Interviewer: The target is a DNA-binding MarR family transcriptional regulator from Actinomycetes, with the sequence: MSIAKSGRERPGADAAADPMAQWPTGRLLSTASRLVEHAWGDALDELGLTHAGLIVLHFLEAGPLSQTDLAARARVEDQTMSRTLERLQREGYVTRGQDPLDRRRRIVSITPDGVAVWRQARTLEADVFPEIPNGESFRAVLLSIIQSSSAKRWAP

The starting minibinder is: SEIKEFLREFMEEYPTHGAFLYFDLYMLWEELVASGDEAYEEMIELLEEVLQMMFQWHFEYEERERRRKGFGQ

The predicted pose of the binder on its target:
Amino acid sequence: MSIAKSGRERPGADAAADPMAQWPTGRLLSTASRLVEHAWGDALDELGLTHAGLIVLHFLEAGPLSQTDLAARARVEDQTMSRTLERLQREGYVTRGQDPLDRRRRIVSITPDGVAVWRQARTLEADVFPEIPNGESFRAVLLSIIQSSSAKRWAP
Amino acid sequence: SEIKEFLREFMEEYPTHGAFLYFDLYMLWEELVASGDEAYEEMIELLEEVLQMMFQWHFEYEERERRRKGFGQ
Repeated sequence: MSIAKSGRERPGADAAADPMAQWPTGRLLSTASRLVEHAWGDALDELGLTHAGLIVLHFLEAGPLSQTDLAARARVEDQTMSRTLERLQREGYVTRGQDPLDRRRRIVSITPDGVAVWRQARTLEADVFPEIPNGESFRAVLLSIIQSSSAKRWAP
Repeated sequence: SEIKEFLREFMEEYPTHGAFLYFDLYMLWEELVASGDEAYEEMIELLEEVLQMMFQWHFEYEERERRRKGFGQ
């Protein structure tokens, strides 16, 4: 019996040693995407950043903003924004001080460490993604799948 | 709109991807606003709604994660 007909025969240790090799391609894709998502999340956690915190740093990189202005932009209560800012402040990424034009207002400013961590986080997507052979071909396949599926989903 | 519902579902499965997508959409919004072209006014309004929804979603996600982690302690 030729090796070309080895489908139902006991493959032995080969199947046990690499069970994912028998998965459908779509399942492999879904699994890989979830693992990459988890790796990115873990990397942000290591930096002491939440997703909301990262977006706050993005706004503050352009200049100081009041806590009230930040909360209004997010359409969240001031107390909710305060909790995110407290975490960022604990990590050393922001400071909160008085508005020089209105001493009753709290102004949030990004620190040099906050700028550095924000810039590090912005490259994280590329830095954490595993190195793979034939990356250009892989990207082309992914784009083809996305374009084909999007055309069916979003077509009039 | 259907795009907002899709983005909510996407962020539930891929919250970190969603945070990076926020920045891509934010840059698109900035580019369209800077163009000054009235043809984009409806798209600009949609992006503003989407960006605000995504920003708020990430705060709600952070609260859920805080409660999940803190519940056992």

All structures and binding effects here are computed predictions, not measurements.

The first step changes binder Ala19 to Leu and Glu62 to Ser. How do you classify its effect on affinity?

Designer: Affinity-enhancing in the prediction, so both changes carry forward. In helix 2, Leu19 keeps alanine's contact with target His51 and also reaches Ile55. In helix 3, Glu62 hydrogen-bonds to target Thr50 and Thr84, whereas the shorter serine bonds to the backbone of target His51 and Ala52. Binder His58 also gains a hydrogen bond to target His51, and binder Lys69 a salt bridge to target Asp45. Fuller hydrophobic packing and a closer polar fit may both help, but their effects cannot be separated.

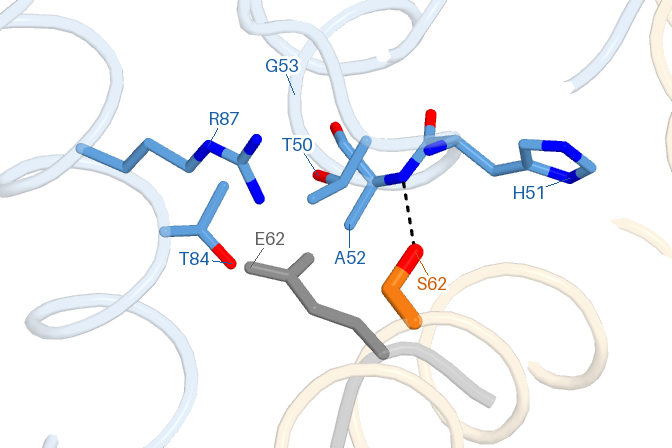
Binder Glu62 to Ser, with the old side chain gray, the new one orange, and target residues including Thr50, His51, Ala52 and Thr84 blue. Only one of the repeated predictions is pictured each time, with dashes for its possible hydrogen bonds; the text follows the consensus of the predictions, so the two can differ.

Interviewer: Could Gln52 to Met give the binder a tighter hold?

Designer: No, the predicted hold stays similar, and Gln52 remains. Methionine at this helix 3 position still lies against target Arg75 but cannot make glutamine's hydrogen bond to the backbone of target Arg73. That bond seems to add little.

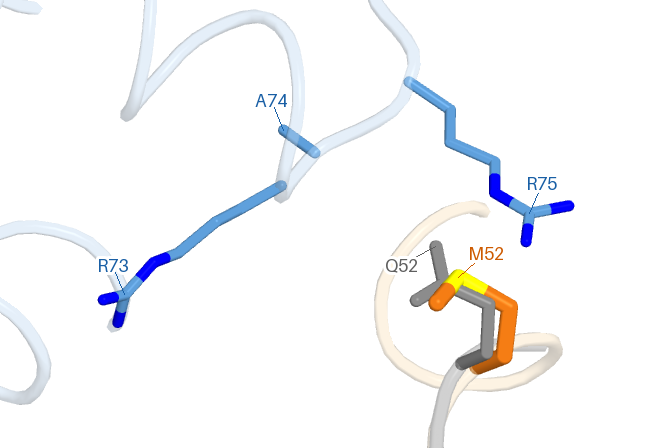
Binder Gln52 to Met beside target Arg73, Ala74 and Arg75.

Interviewer: Does the binder gain or lose affinity with Pro15 to Arg and His58 to Gln?

Designer: It loses a great deal of predicted affinity, and neither change is kept. Beforehand, binder Pro15 rests on target Glu37 at the start of helix 2, while binder His58 in helix 3 meets target His51 and Ile55. The variant cannot be placed reliably on the target, so there are no new contacts to interpret or to say which change is responsible.

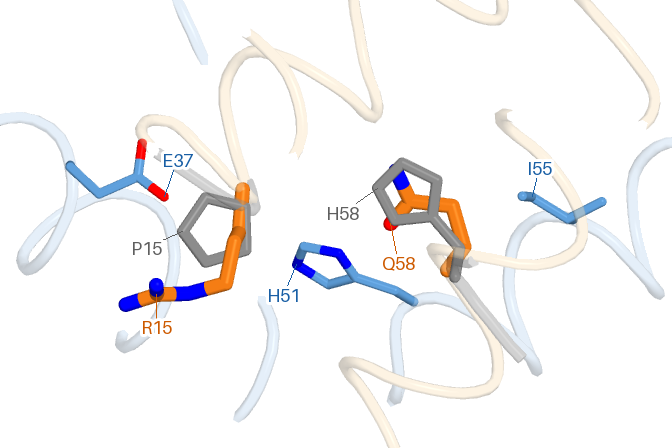
Binder Pro15 to Arg and His58 to Gln, with target Glu37, His51 and Ile55.

Interviewer: What is your verdict on binder Phe55 to Asp with Phe59 to Tyr: a help, a hindrance or neither?

Designer: Neither, as modelled, so both phenylalanines stay. Asp55 trades packing against target Ile55, Phe59, Arg73 and Ala74 for a salt bridge to target Arg75. One turn along helix 3, Tyr59 keeps target Ala52, Ala74 and Val76, adds Ile55, and loses Val56 and Met81. Gains and losses may balance, or some of the lost packing may matter little.

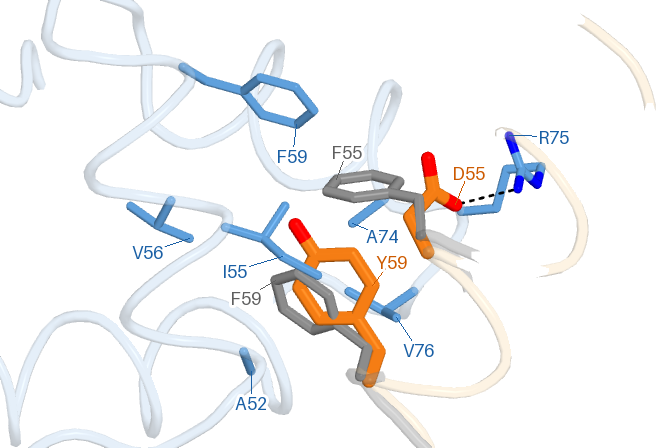
Binder Phe55 to Asp and Phe59 to Tyr among target residues including Ala52, Ile55, Ala74 and Arg75.

Interviewer: What do you expect from binder Tyr26 to Trp, relative to the best design so far?

Designer: Comparable predicted binding, and Tyr26 stays. This helix 2 tyrosine leans on target His58. The larger tryptophan also reaches target Phe59, but the extra contact brings no evident benefit.

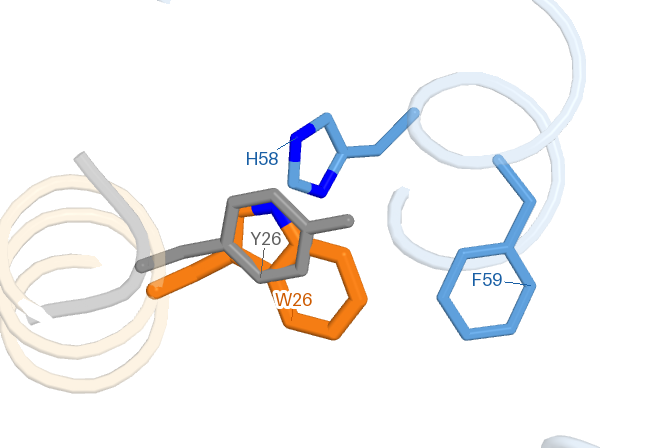
Binder Tyr26 to Trp beside target His58 and Phe59.

Interviewer: How would you classify binder His17 to Ala?

Designer: As affinity-enhancing in the prediction, and it joins the best design so far. Both residues touch target Trp40 from helix 2 and hydrogen-bond through their backbone to target Glu37, so the contacts do not explain the gain. Alanine's strong preference for helices is one possible reason.

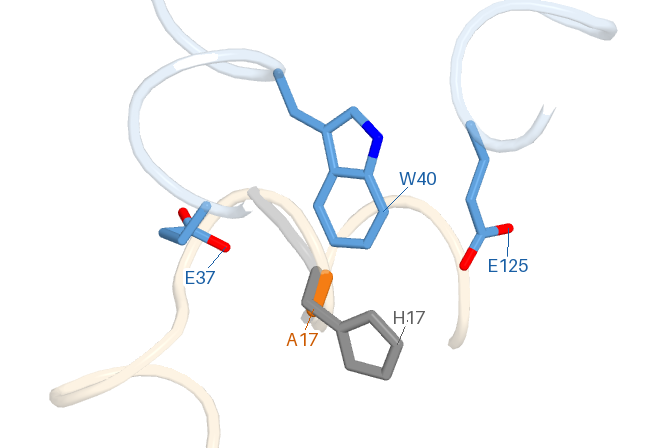
Binder His17 to Ala near target Glu37, Trp40 and Glu125.

Interviewer: Could Tyr61 to Ser tighten the binder's hold?

Designer: No, the modelled hold is looser, so Tyr61 is retained. Its ring extends from helix 3 onto target His51, while serine makes no lasting contact. Binder Ser62 also loses its bond to the backbone of target His51, and binder Lys69 its salt bridge to target Asp45. The ring may both cover the histidine and steady this end of the helix.

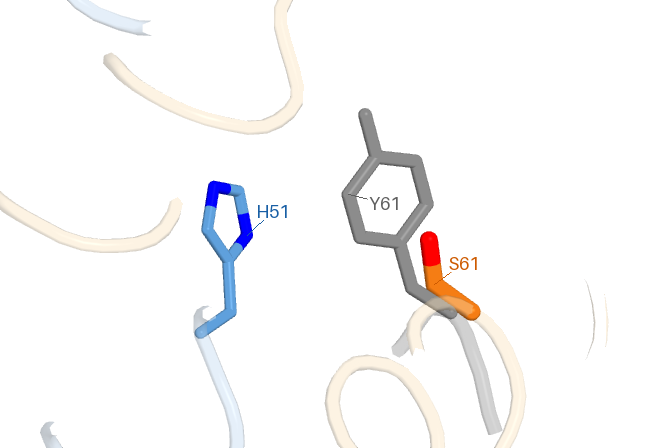
Binder Tyr61 to Ser beside target His51.

Interviewer: Tell me whether binder Lys69 to Tyr gains or loses affinity.

Designer: Neither; predicted affinity is about the same, and Lys69 stays. Near the end of helix 3, tyrosine gives up the salt bridge to target Asp45 and finds no steady partner. That suggests the charge pair is dispensable.

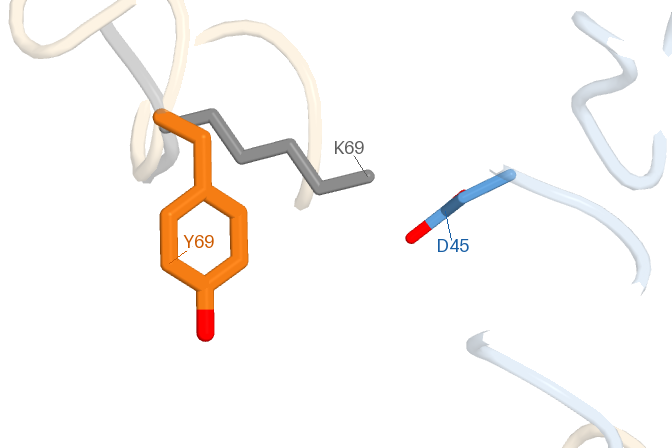
Binder Lys69 to Tyr near target Asp45.

Interviewer: Is binder Phe55 to Thr a help, a hindrance or neither?

Designer: A help to predicted binding, and it carries forward. The phenylalanine touches target Ile55, Phe59 and Ala74, while threonine touches only Ala74. Next door, binder Gln56 gains a hydrogen bond to the backbone of target Arg75, although binder Thr16 loses one to target His51. A smaller residue may let helix 3 settle against that target loop. The earlier aspartate variant also does without the ring, but brings no gain, perhaps because of its charge or its accompanying change.

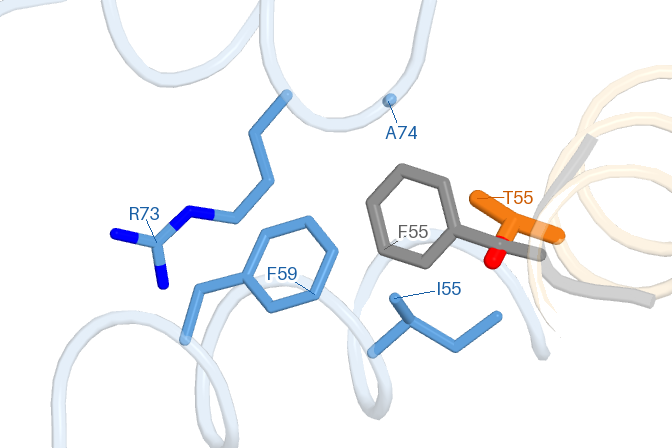
Binder Phe55 to Thr with target Ile55, Phe59, Arg73 and Ala74.

Interviewer: What is the expected outcome for binder Phe59 to Pro?

Designer: Binding is predicted to be severely impaired, so the phenylalanine stays. Its ring fills a hydrophobic patch formed by target Ala52, Ile55, Ala74, Val76 and Met81. Proline holds none of these contacts, the binder shifts, and its Tyr22, Thr55 and Gln56 lose interactions too. Proline also lacks the backbone hydrogen that a helix uses for bonding, so distortion of helix 3 may compound the lost packing.

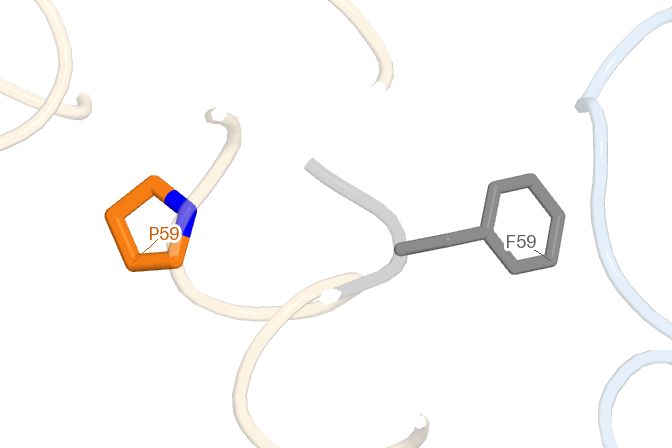
Binder Phe59 to Pro, with the old binder laid onto the new pose.

Interviewer: Is binder His58 to Phe affinity-enhancing, affinity-reducing or neutral?

Designer: Neutral in the prediction, and it is not adopted. Phenylalanine still sits against target His51 and Ile55 but gives up the hydrogen bond to His51. Binder Thr16 regains its own bond to that histidine, which may compensate.

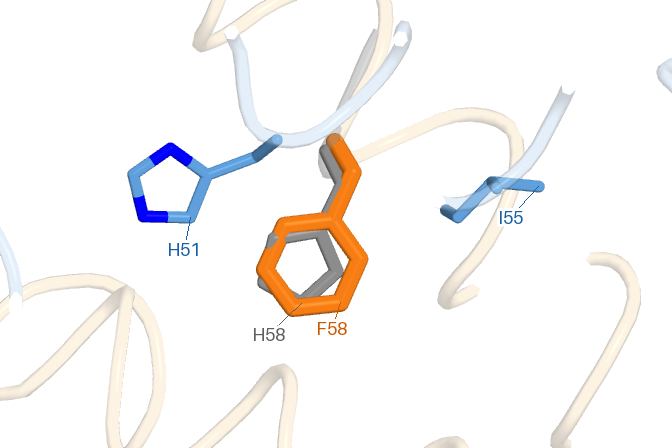
Binder His58 to Phe against target His51 and Ile55.

Interviewer: Could Pro15 to Asn together with Phe20 to Met give the binder a firmer grip?

Designer: No, the predicted grip is far looser, and both are dropped. Asn15 replaces proline's packing on target Glu37 with a backbone hydrogen bond. Phe20, in helix 2, spans target Trp40, Leu124 and Glu125, but methionine keeps only Glu125. Binder Ala17 also leaves target Trp40, and binder Tyr14 stops packing against target Ser33. Losing either a rigid helix start or a broad aromatic contact could be costly; this step cannot distinguish them.

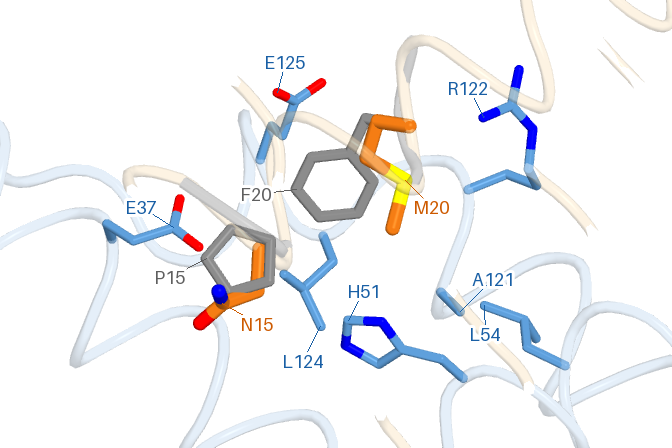
Binder Pro15 to Asn and Phe20 to Met, with target residues including Glu37, Leu124 and Glu125.

Interviewer: Does affinity rise or fall with binder Tyr14 to Phe?

Designer: Neither; computed affinity holds about level, and Tyr14 remains. Without its hydroxyl, this loop residue loses its hydrogen bond and packing with target Ser33, but still rests on target Glu37. The hydroxyl appears to be optional.

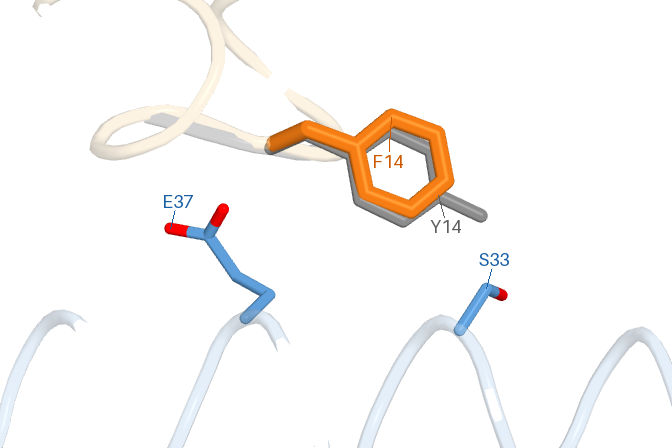
Binder Tyr14 to Phe beside target Ser33 and Glu37.

Interviewer: Your verdict on binder Phe6 to Tyr: help or hindrance?

Designer: Neither, really, for predicted binding, so Phe6 stays. From helix 1 it only grazes target Arg153, and tyrosine has no stable contact. The salt bridge from binder Glu9 to target Arg153 also disappears, suggesting that this edge of the interface contributes little.

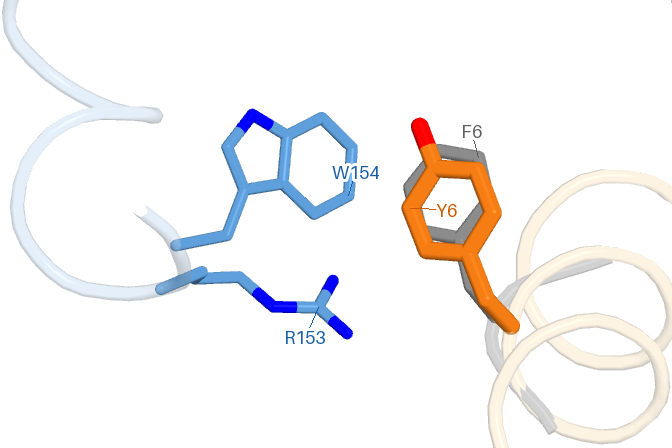
Binder Phe6 to Tyr near target Arg153 and Trp154.

Interviewer: How should binder Leu19 to His with Lys69 to His compare with the best design so far?

Designer: Binding is expected to be impaired, and neither is kept. His19 retains leucine's contacts with target His51 and Ile55 and adds Leu54, but binder Phe23 and His58 both lose touch with target Ile55. His69 loses the salt bridge to target Asp45. Since that loss is tolerated with tyrosine at 69, a polar ring disturbing the packing around 19 is the likelier cause, though it is not tested alone.

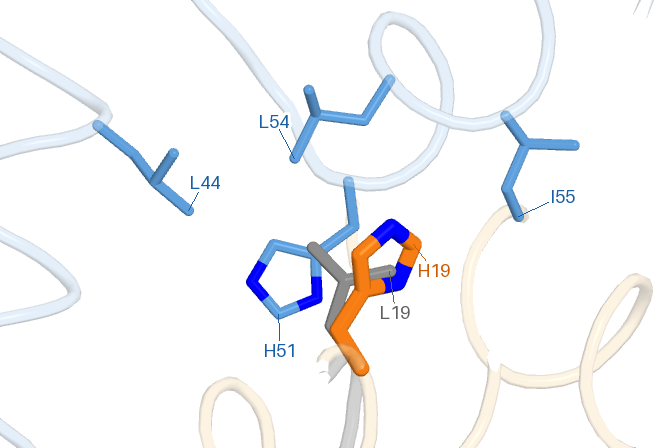
Binder Leu19 to His among target Leu44, His51, Leu54 and Ile55.

Interviewer: Which class does binder Tyr14 to Arg fall into?

Designer: Neutral for predicted affinity, leaving Tyr14 in place. Arginine preserves the hydrogen bond to target Ser33 and the packing on Ser33 and Glu37, and also touches target Arg34. Together with the phenylalanine result, this suggests the loop position accepts quite different large side chains.

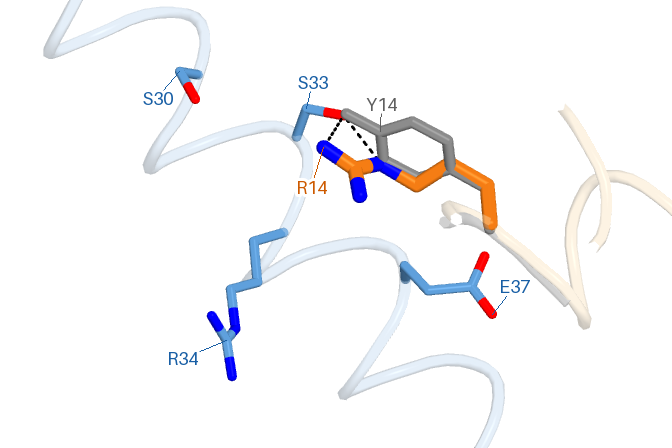
Binder Tyr14 to Arg with target Ser30, Ser33, Arg34 and Glu37.

Interviewer: Might binder His58 to Tyr make for a tighter hold?

Designer: No, the modelled hold is similar, and the histidine stays. Like phenylalanine, tyrosine covers target His51 and Ile55 without the hydrogen bond, while binder Thr16 again bonds to target His51. Ring packing seems sufficient here.

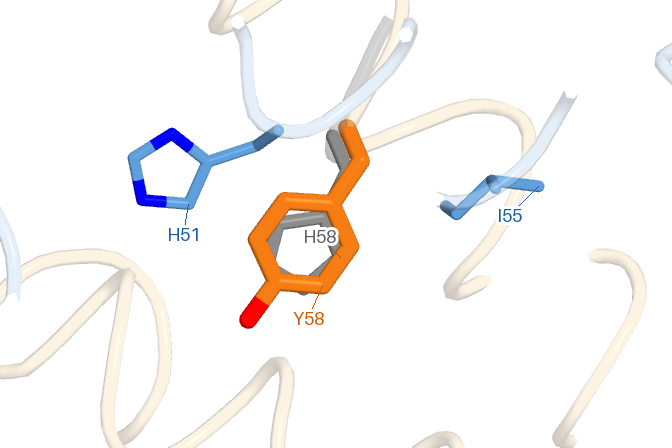
Binder His58 to Tyr against target His51 and Ile55.

Interviewer: Does the binder gain or lose affinity with Arg66 to Glu?

Designer: Neither in the prediction, so Arg66 is retained. This helix 3 arginine lies against target Arg83, bringing two positive charges together. Glutamate instead touches target Thr50 and forms a salt bridge with target Arg87. That looks more favorable, and the contacts do not explain why no gain follows.

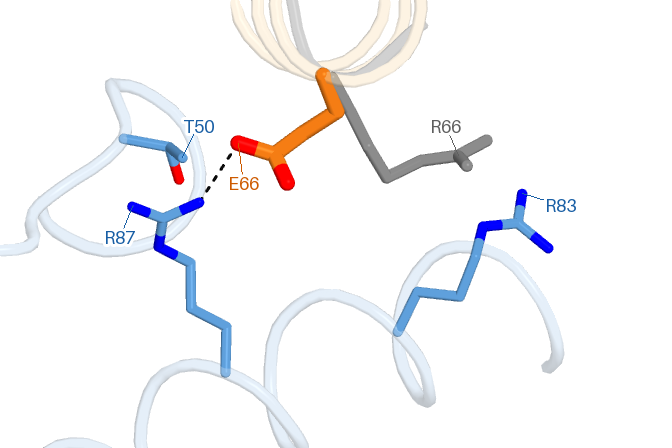
Binder Arg66 to Glu near target Thr50, Arg83 and Arg87.

Interviewer: Would binder Glu30 to Ser with Gln56 to Glu help or hinder?

Designer: Neither, as computed, and they are not carried forward. Glu30 in helix 2 only brushes target His58, and serine makes no persistent contact. In helix 3, Glu56 still lies against target Arg75 but loses the hydrogen bond to its backbone. That argues against this bond alone explaining the earlier benefit of binder Thr55.

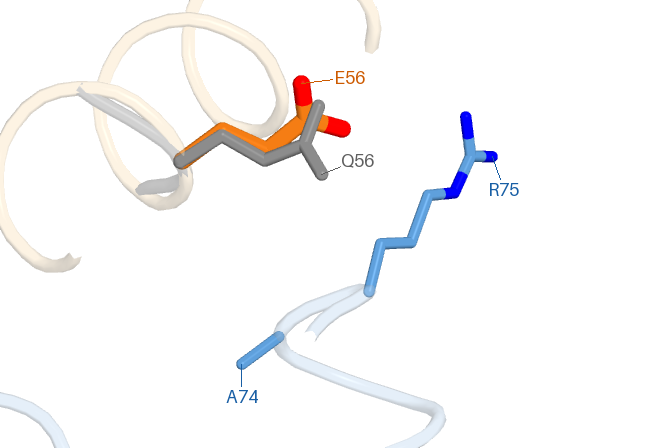
Binder Gln56 to Glu beside target Ala74 and Arg75.

Interviewer: Which design is best overall?

Designer: The one carrying His17 to Ala, Ala19 to Leu, Phe55 to Thr and Glu62 to Ser. It is predicted to bind far better than the start, with a confidently modelled interface. Its sequence is: SEIKEFLREFMEEYPTAGLFLYFDLYMLWEELVASGDEAYEEMIELLEEVLQMMTQWHFEYSERERRRKGFGQ

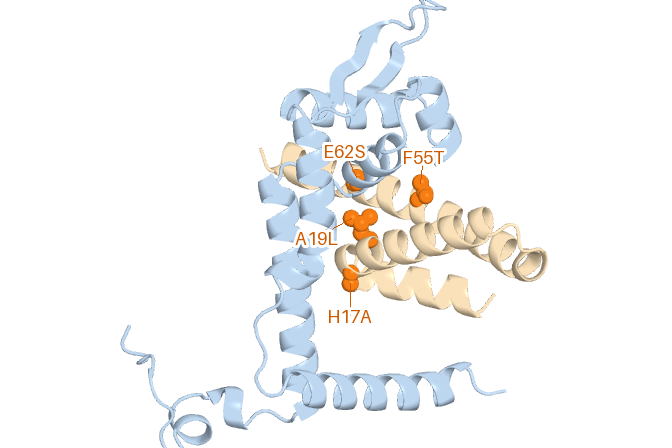
The whole final complex, with the target pale blue, the binder pale orange, and side chains that differ from the start as orange spheres.

Interviewer: What does this target want from a binder?

Designer: The predictions favor helices 2 and 3 packing around target His51 and Ile55. On the binder, that means hydrophobic Leu19, a ring at 58, where histidine, phenylalanine and tyrosine all serve, and Tyr61 over target His51. Binder Phe59 fills the neighboring hydrophobic patch. They also favor keeping binder Pro15 against target Glu37 and binder Phe20 against target Trp40 and Leu124.

Around those anchors, they favor small binder residues: alanine at 17, threonine at 55, and serine at 62 to bond with the target's backbone. The evidence for 15, 19, 20 and 62 comes only from paired changes. The substitutions at binder 6, 14, 26, 52 and 66 make little predicted difference, and an extra contact or salt bridge is no guarantee of improvement.

The predictions argue against proline at binder 59, shrinking Tyr61 to serine, and the pairing that puts histidine at 19 and 69. They weigh heavily against both combinations that replace binder Pro15, each of which also removes a ring from the interface, at 58 or at 20.